Researcher: A phenylalanine on a helix of the target stands out at this site. The target is a plasmid stabilization system protein from Geotalea uraniireducens.

Its sequence is MNKSMKIRFFPSAEAELQDAVNYFNSQCEGLGFEFAAEIQRTIERIISNPEAWTKLSVYCHRCRTKRFPHAVIYYIENNLLFVVSIMHMKREPNSWRTYLPPHKQ

The starting minibinder is MSDIEEAKKEGEKLIKEFLKEVKKNYPGVDVKKIAEILFGYLKIMKSTSKDAKILEKIVKNALKMMLRIVKKKAKKQ

Predicted structure:
Amino acid sequence: MNKSMKIRFFPSAEAELQDAVNYFNSQCEGLGFEFAAEIQRTIERIISNPEAWTKLSVYCHRCRTKRFPHAVIYYIENNLLFVVSIMHMKREPNSWRTYLPPHKQ
Amino acid sequence: MSDIEEAKKEGEKLIKEFLKEVKKNYPGVDVKKIAEILFGYLKIMKSTSKDAKILEKIVKNALKMMLRIVKKKAKKQ
């Protein structure tokens, strides 16, 4: 892969990442570092094959982490990866839609 | 250079200084593994933060936690 795709986190995804990191570190010191590393690996899988993962809507896809009960909700536009949500899979399945403008929901 | 770009560079500097102190003060600890964890963490957290003060706090808190982990492992000898 010769092309570097820039990553943009929605404010919702930033908050969700930090909250999950804090949560896992509160359960076991250092587990939040492992969570962050798994999110990074998940993003790398997305960049390697952006269309391979479950399509949730016209724009958005879901790629599940391998080690945690979380998934990355994202879309690609103009060679930018927009991370919409880092979602625990037991949350209401459509909760991420409110983070998007109406035309991208 | 913007405030956020300065915070990214300061985060790298803080990690490097921390690793030197760990190597000096805790020679039995796997410093290479700790470096991989901290720089990987900074890499993703740089992608999530547009606020320099928030990023600086994230890095400093990570270093405080890692120091606790390092001290715990050193006492298990």
């Amino acid at each position: 892969m010769n092309k570097s795709m820039k990553i943009r986190f929605f404010p919702s995804a930033e908050a969700e990442l930090q909250d999950a990191v804090n949560y896992f570190n509160s359960q076991c010191e250092g587990l939040g570092f492992e969570f962050a590393a798994e999110i990074q690996r998940t993003i790398e899988r997305i960049i390697s094959n952006p269309e391979a993962w479950t399509k949730l809507s016209v724009y958005c896809h879901r790629c599940r982490t391998k080690r945690f009960p979380h998934a990355v909700i994202y879309y690609i536009e103009n060679n930018l990866l927009f991370v919409v949500s880092i979602m625990h899979m037991k949350r209401e399945p459509n909760s991420w839609r409110t983070y998007l403008p109406p035309h991208k929901q | 250079m913007s405030d956020i770009e300065e915070a990214k560079k300061e985060g790298e500097k803080l990690i490097k200084e921390f690793l030197k102190e760990v190597k000096k003060n805790y020679p039995g600890v796997d410093v290479k593994k700790i470096a991989e964890i901290l720089f990987g963490y900074l890499k993703i957290m740089k992608s999530t933060s547009k606020d320099a003060k928030i990023l600086e706090k994230i890095v400093k808190n990570a270093l405080k936690m890692m120091l606790r982990i390092v001290k715990k492992k050193a006492k298990k000898q």

How do they meet?

Modeller: Every structure and outcome here is a computed prediction, with no experiment behind it. That ring, target Phe33, touches Ile37 and Tyr41 on the binder's second helix and Ala62, Met65 and Met66 on its third. Binder Ile44 and Thr48 reach toward target Leu17 and Phe9, respectively. Each mutant is compared with the parent, the best design so far.

Researcher: Binder Ala62 rests on target Phe33, and Ile69 on target Glu29. What does A62V+I69V do to the interaction?

Modeller: It is predicted to loosen it greatly, and no reliable pose emerges. Valine may crowd the ring at position 62, but this pair cannot separate the replacements.

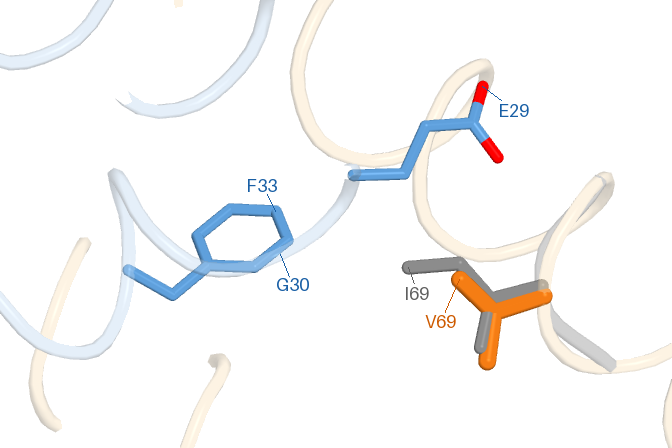
I69V laid onto the parent's pose near target Glu29, Gly30 and Phe33, with the old side chain gray, the new one orange and target residues blue. Throughout, dashed lines are the polar contacts of just the one model drawn; the description keeps to bonds found in a majority of the models.

Researcher: Binder Lys33 has no steady partner, while Thr48 touches target Phe9 and Glu14. Is K33R+T48I an upgrade?

Modeller: Yes, a large predicted upgrade, and it becomes the parent. Arg33 forms a salt bridge with target Glu34, despite nearby target Arg41 and Arg67. Ile48 keeps threonine's partners and probably suits the Phe9 ring better, being nonpolar. Either or both could be responsible.

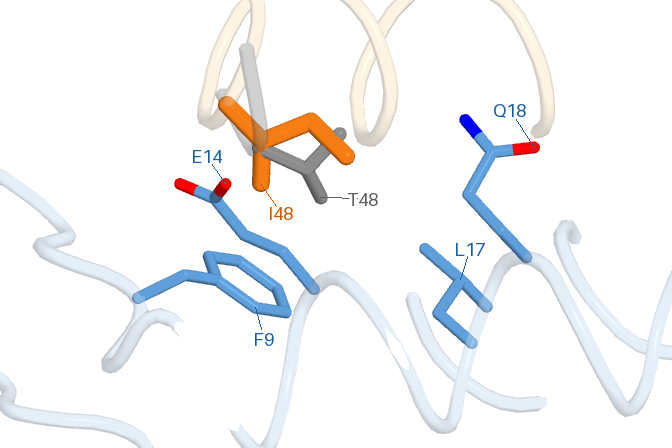
T48I with target Phe9, Glu14, Leu17 and Gln18.

Researcher: Binder Tyr41 lies against target Phe33 and Ala36. What is your verdict on Y41D: help, hindrance or neither?

Modeller: A major hindrance in the prediction, with no dependable pose. Aspartate probably fails because it puts a short, charged group where a broad ring covered nonpolar surface.

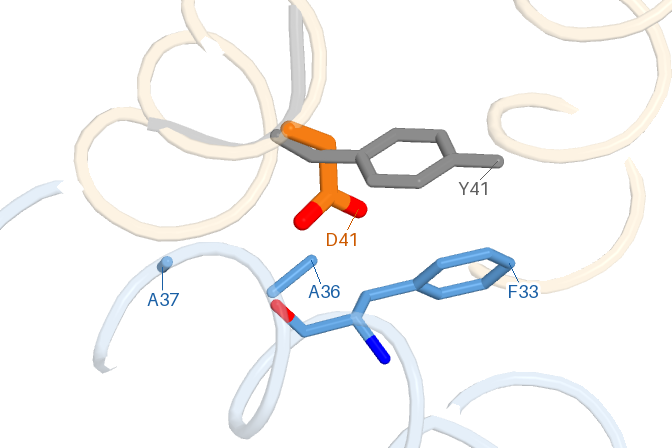
Y41D laid onto the parent's pose, with target Phe33, Ala36 and Ala37.

Researcher: In this parent, binder Lys72 makes a salt bridge with target Glu29. Is the K72Y mutant a stronger binder?

Modeller: No, it is predicted to be much weaker. Tyr72 finds no steady partner, and binder Arg33 also loses its bridge to target Glu34. Removing a positive charge near Glu29 may unsettle the wider fit.

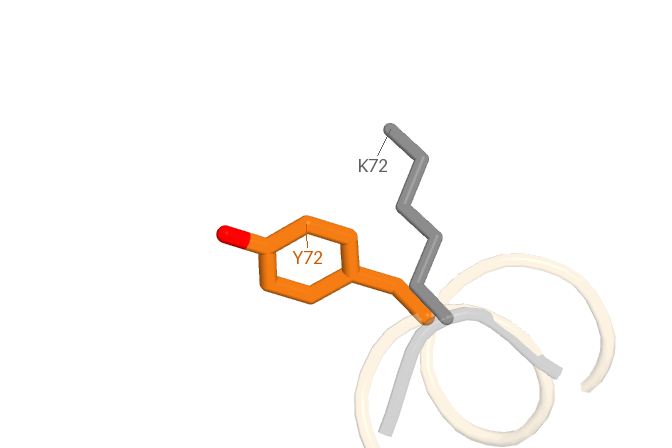
K72Y with the old binder laid onto the new pose, and no target residue close enough to draw.

Researcher: Binder Ile37 touches target Phe33 and Glu34. How does I37V affect the interaction?

Modeller: The modelled interaction holds, so the parent stays. Valine reaches the same residues, suggesting that isoleucine's extra carbon adds little.

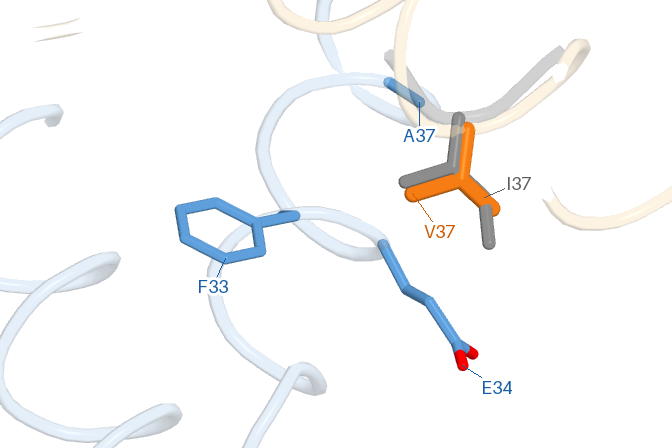
I37V with target Phe33, Glu34 and Ala37.

Researcher: Binder Arg33 pairs with target Glu34. Would R33M be an upgrade?

Modeller: No, a steep predicted downgrade. Methionine has no steady contact, and binder Lys43 also loses its bridge to target Glu44. Some nonpolar contacts return elsewhere without making up the loss. I infer that the arginine's charge pairing outweighs any repulsion from neighbouring target arginines.

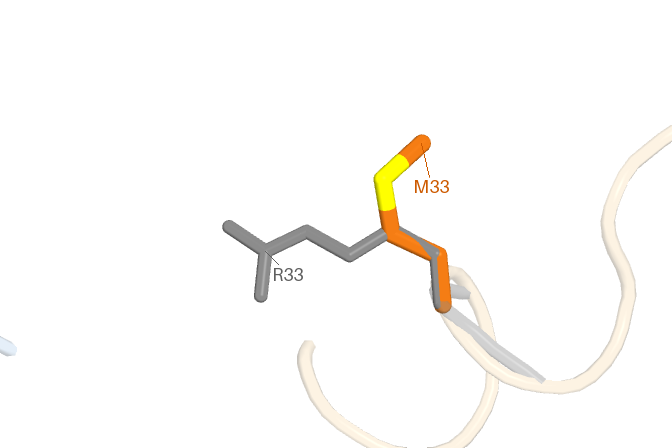
R33M with the old binder laid onto the new pose, and no target residue near enough to show.

Researcher: Binder Ile69 sits against target Glu29. Does I69V alone help, hinder or do neither?

Modeller: It helps, according to the prediction, and this mutant becomes the parent. Val69 still touches Glu29, and binder Met66 regains contact with target Phe33. The smaller side chain may let the third helix settle closer. That casts suspicion on A62V in the earlier pair, although the parent was different then.

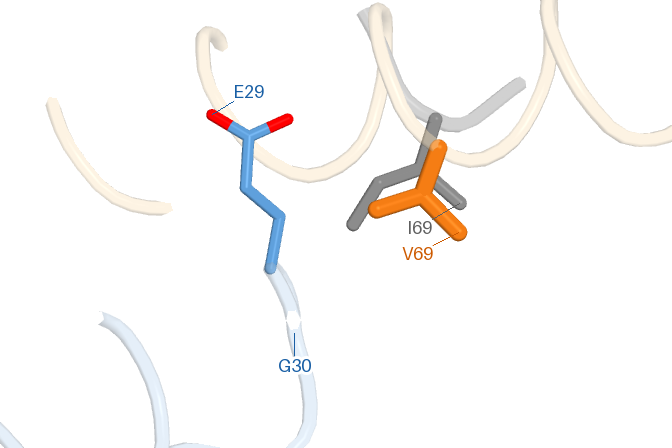
I69V with target Glu29 and Gly30.

Researcher: Binder Tyr41 covers target Phe33 and Ala36, and Val69 meets target Glu29. Does Y41R+V69P bind more strongly?

Modeller: No, predicted binding is far weaker, without a credible pose. Arginine brings charge onto a nonpolar patch, and proline tends to disrupt a helix. Either could be enough.

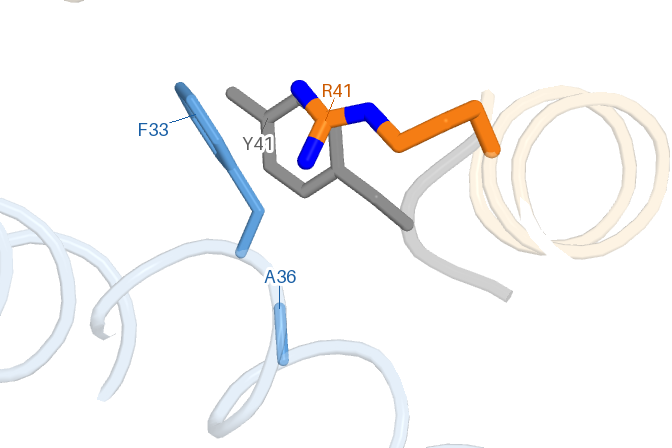
Y41R laid onto the parent's pose, with target Phe33 and Ala36.

Researcher: Binder Arg33 bridges to target Glu34, and Ile48 touches target Phe9 and Glu14. What happens to the interaction with R33K+I48H?

Modeller: It loosens in the prediction. His48 keeps those partners and adds target Leu17, but Lys33 makes no steady contact. Positive charge alone may be insufficient without arginine's reach and broad tip, though the more polar histidine could share the blame.

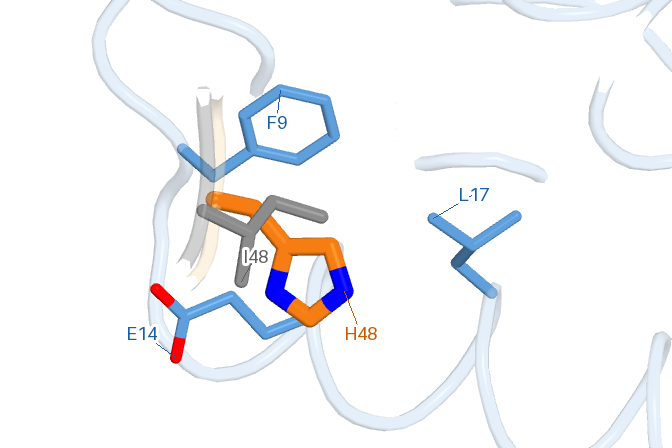
I48H with target Phe9, Glu14 and Leu17.

Researcher: Back at binder Ile37, against target Phe33 and Glu34, is I37L an upgrade?

Modeller: No, a large computed downgrade. Leucine keeps both partners, while binder Ile44 loses target Phe9. Its different shape might displace the helix, but the contacts hardly explain so large a drop.

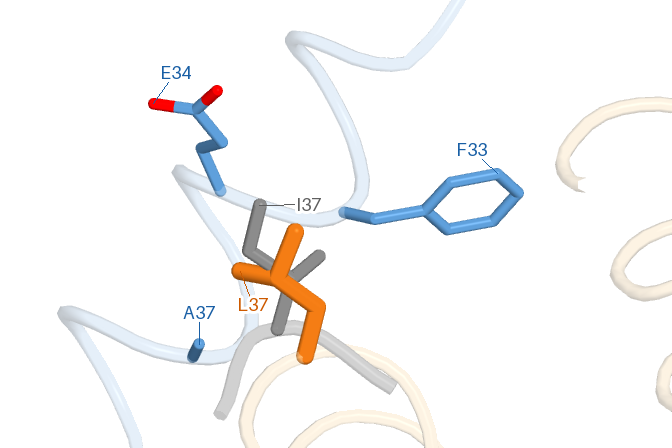
I37L with target Phe33, Glu34 and Ala37.

Researcher: Binder Ile44 nestles among target Phe9, Leu17, Ala36, Ile39 and Gln40, with a backbone hydrogen bond to Gln40. Binder Ile48 adjoins target Phe9 and Glu14. What is your verdict on I44G+I48V?

Modeller: A severe predicted hindrance, leaving no trustworthy pose. Glycine would empty that hydrophobic pocket and make the helix more flexible, while valine trims the neighbouring contact. I suspect glycine most, but neither replacement is isolated.

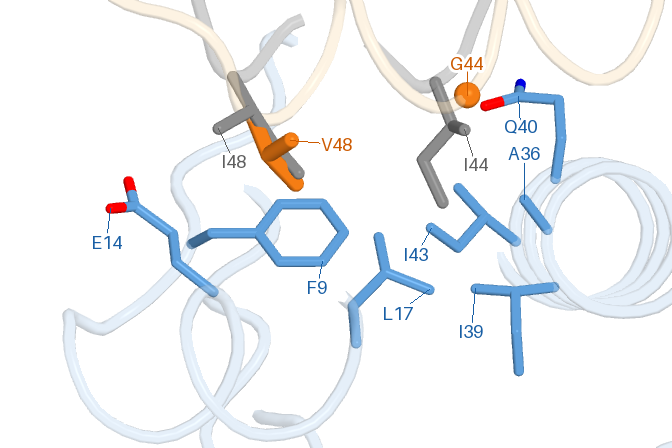
I44G+I48V with target Phe9, Glu14, Leu17, Ala36, Ile39, Gln40 and Ile43.

Researcher: Binder Ala62 touches target Phe33. Is A62N a stronger binder than the parent?

Modeller: No, it is expected to be much weaker. Asn62 still meets the ring, but binder Ile44 loses target Leu17. A larger, polar side chain may wedge the surfaces apart.

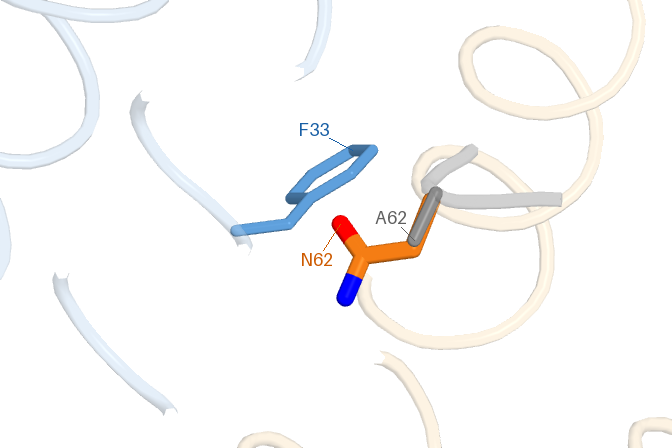
A62N with target Phe33.

Researcher: And what does A62R do, replacing that same alanine against target Phe33?

Modeller: It sharply loosens the predicted interaction, and the pose becomes uncertain. Together with asparagine and the earlier valine pair, this suggests there is room for little more than a methyl group.

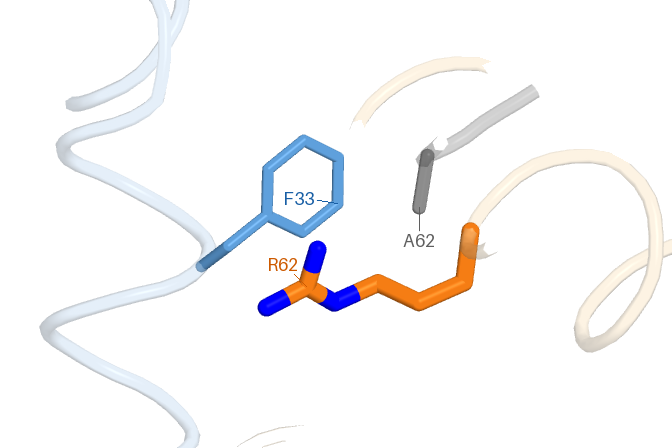
A62R with target Phe33.

Researcher: Is I37D an upgrade on the binder isoleucine that touches target Phe33 and Glu34?

Modeller: No, more of a predicted sidegrade, and the parent stays. Asp37 keeps both contacts despite sharing Glu34's negative charge, while binder Ile44 loses target Ala36. Hydrophobicity seems unnecessary at position 37, and why aspartate is tolerated when leucine is not remains unexplained.

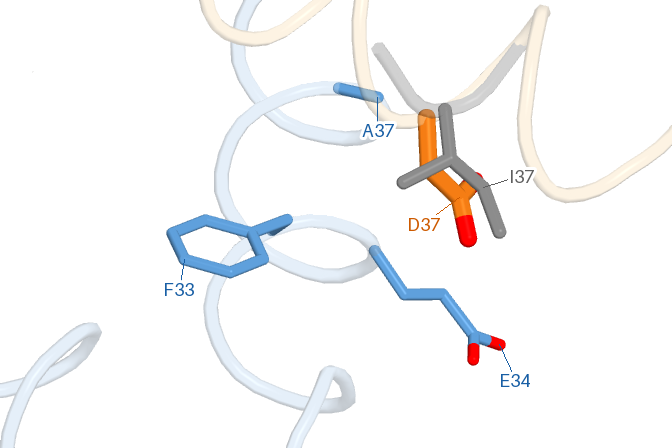
I37D with target Phe33, Glu34 and Ala37.

Researcher: Binder Tyr41 spans target Phe33 and Ala36. Is Y41I a help, a hindrance or neither?

Modeller: A large hindrance, as modelled. Ile41 keeps Phe33, but both it and binder Ile44 lose Ala36. New contacts with target Ile7 and Glu29 elsewhere do not compensate. Being nonpolar is apparently not enough, and the ring's breadth probably matters.

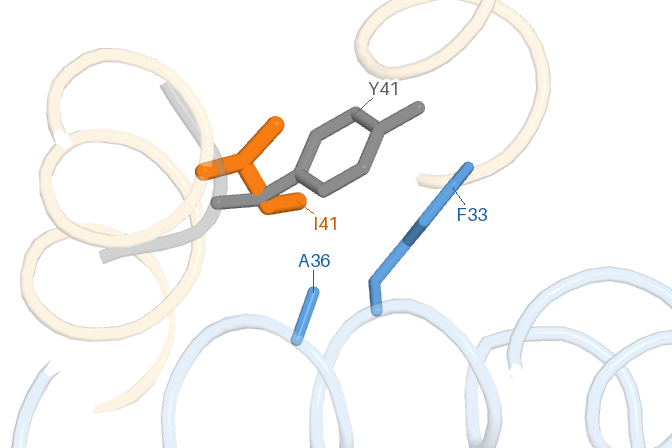
Y41I with target Phe33 and Ala36.

Researcher: Binder Ile48 touches target Phe9 and Glu14, and Met65 lies along target Asn25, Glu29 and Phe33. Is I48R+M65E stronger?

Modeller: No, it is predicted to be far weaker, with no convincing pose. Both replacements put charge beside aromatic rings, and Glu65 could also repel Glu29. Their shares cannot be separated.

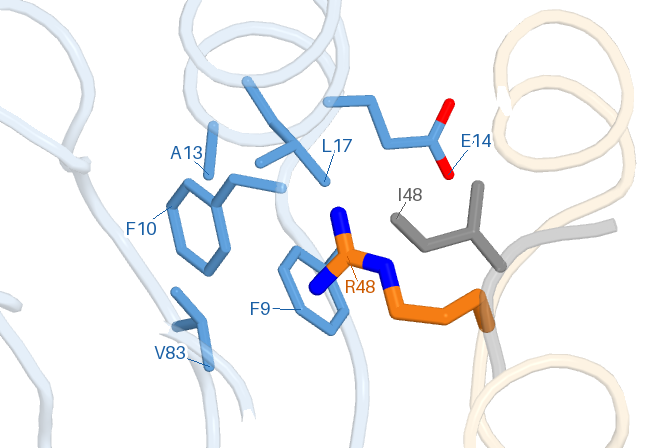
I48R laid onto the parent's pose, with target Phe9, Phe10, Ala13, Glu14, Leu17 and Val83.

Researcher: Binder Lys43 touches target Gln40 and forms a salt bridge with target Glu44. What does K43A do to the interaction?

Modeller: Nothing notable in the prediction, so the parent is kept. Ala43 retains Gln40 but loses the bridge. Binder Ile48 gains target Leu17 and Gln18, Ser47 gains target Phe9, and Ile44 gives up Leu17. Either the bridge contributes little or this repacking offsets its loss.

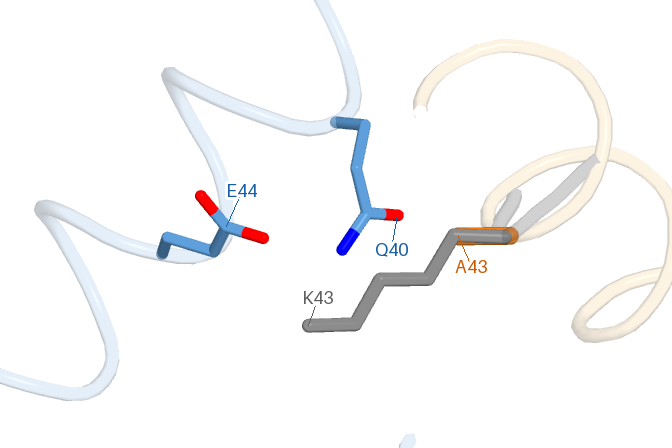
K43A with target Gln40 and Glu44.

Researcher: Binder Ile48 sits by target Phe9 and Glu14. Is I48Y an upgrade?

Modeller: No, a large predicted downgrade. The pose shifts, with Tyr48 touching target Ile7 and Phe9 and leaving Glu14, while binder Arg33 loses its bridge to target Glu34. The ring seems too bulky to fit without moving the binder.

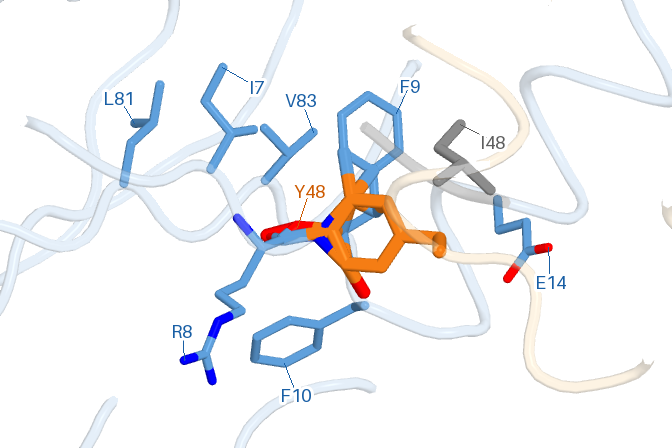
I48Y with target Ile7, Arg8, Phe9, Phe10, Glu14, Leu81 and Val83.

Researcher: Which design is best overall?

Modeller: The one carrying K33R+T48I+I69V. It is predicted to bind far better than the start, and its interface is modelled with confidence.

Its sequence is MSDIEEAKKEGEKLIKEFLKEVKKNYPGVDVKRIAEILFGYLKIMKSISKDAKILEKIVKNALKMMLRVVKKKAKKQ

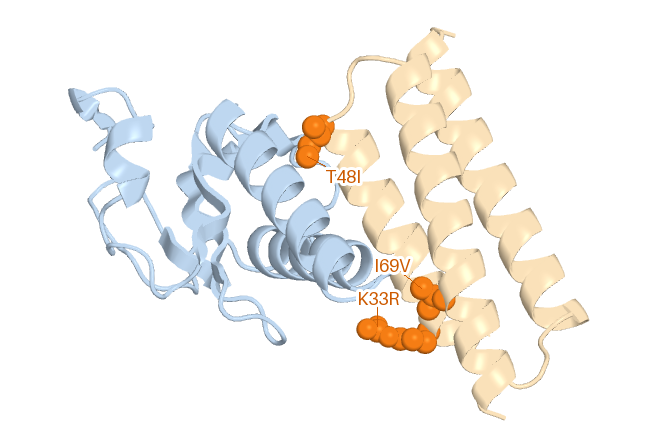
The final complex, with the target pale blue, the binder pale orange and side chains that differ from the start as orange spheres.

Researcher: So what does this target want from a binder?

Modeller: The predictions favor close nonpolar packing around target Phe33, with a broad tyrosine at binder position 41 and a small alanine at 62, flanked by Met65 and Met66. Toward target Phe9 and Leu17, they favor Ile44 in the pocket and a medium-sized nonpolar residue such as isoleucine at 48, though the evidence for Ile44 and Met65 comes from paired replacements.

At the edges, they favor binder Arg33 pairing with target Glu34, and valine at 69 with positive charge nearby, facing target Glu29. Binder position 43 can do without its salt bridge, and 37 accepts isoleucine, valine or aspartate. They disfavor leucine at 37, tyrosine at 48 or 72, anything bulky at 62, and charge in place of the ring at 41. Glycine at 44 and proline at 69 also look risky, although each appears only alongside another replacement.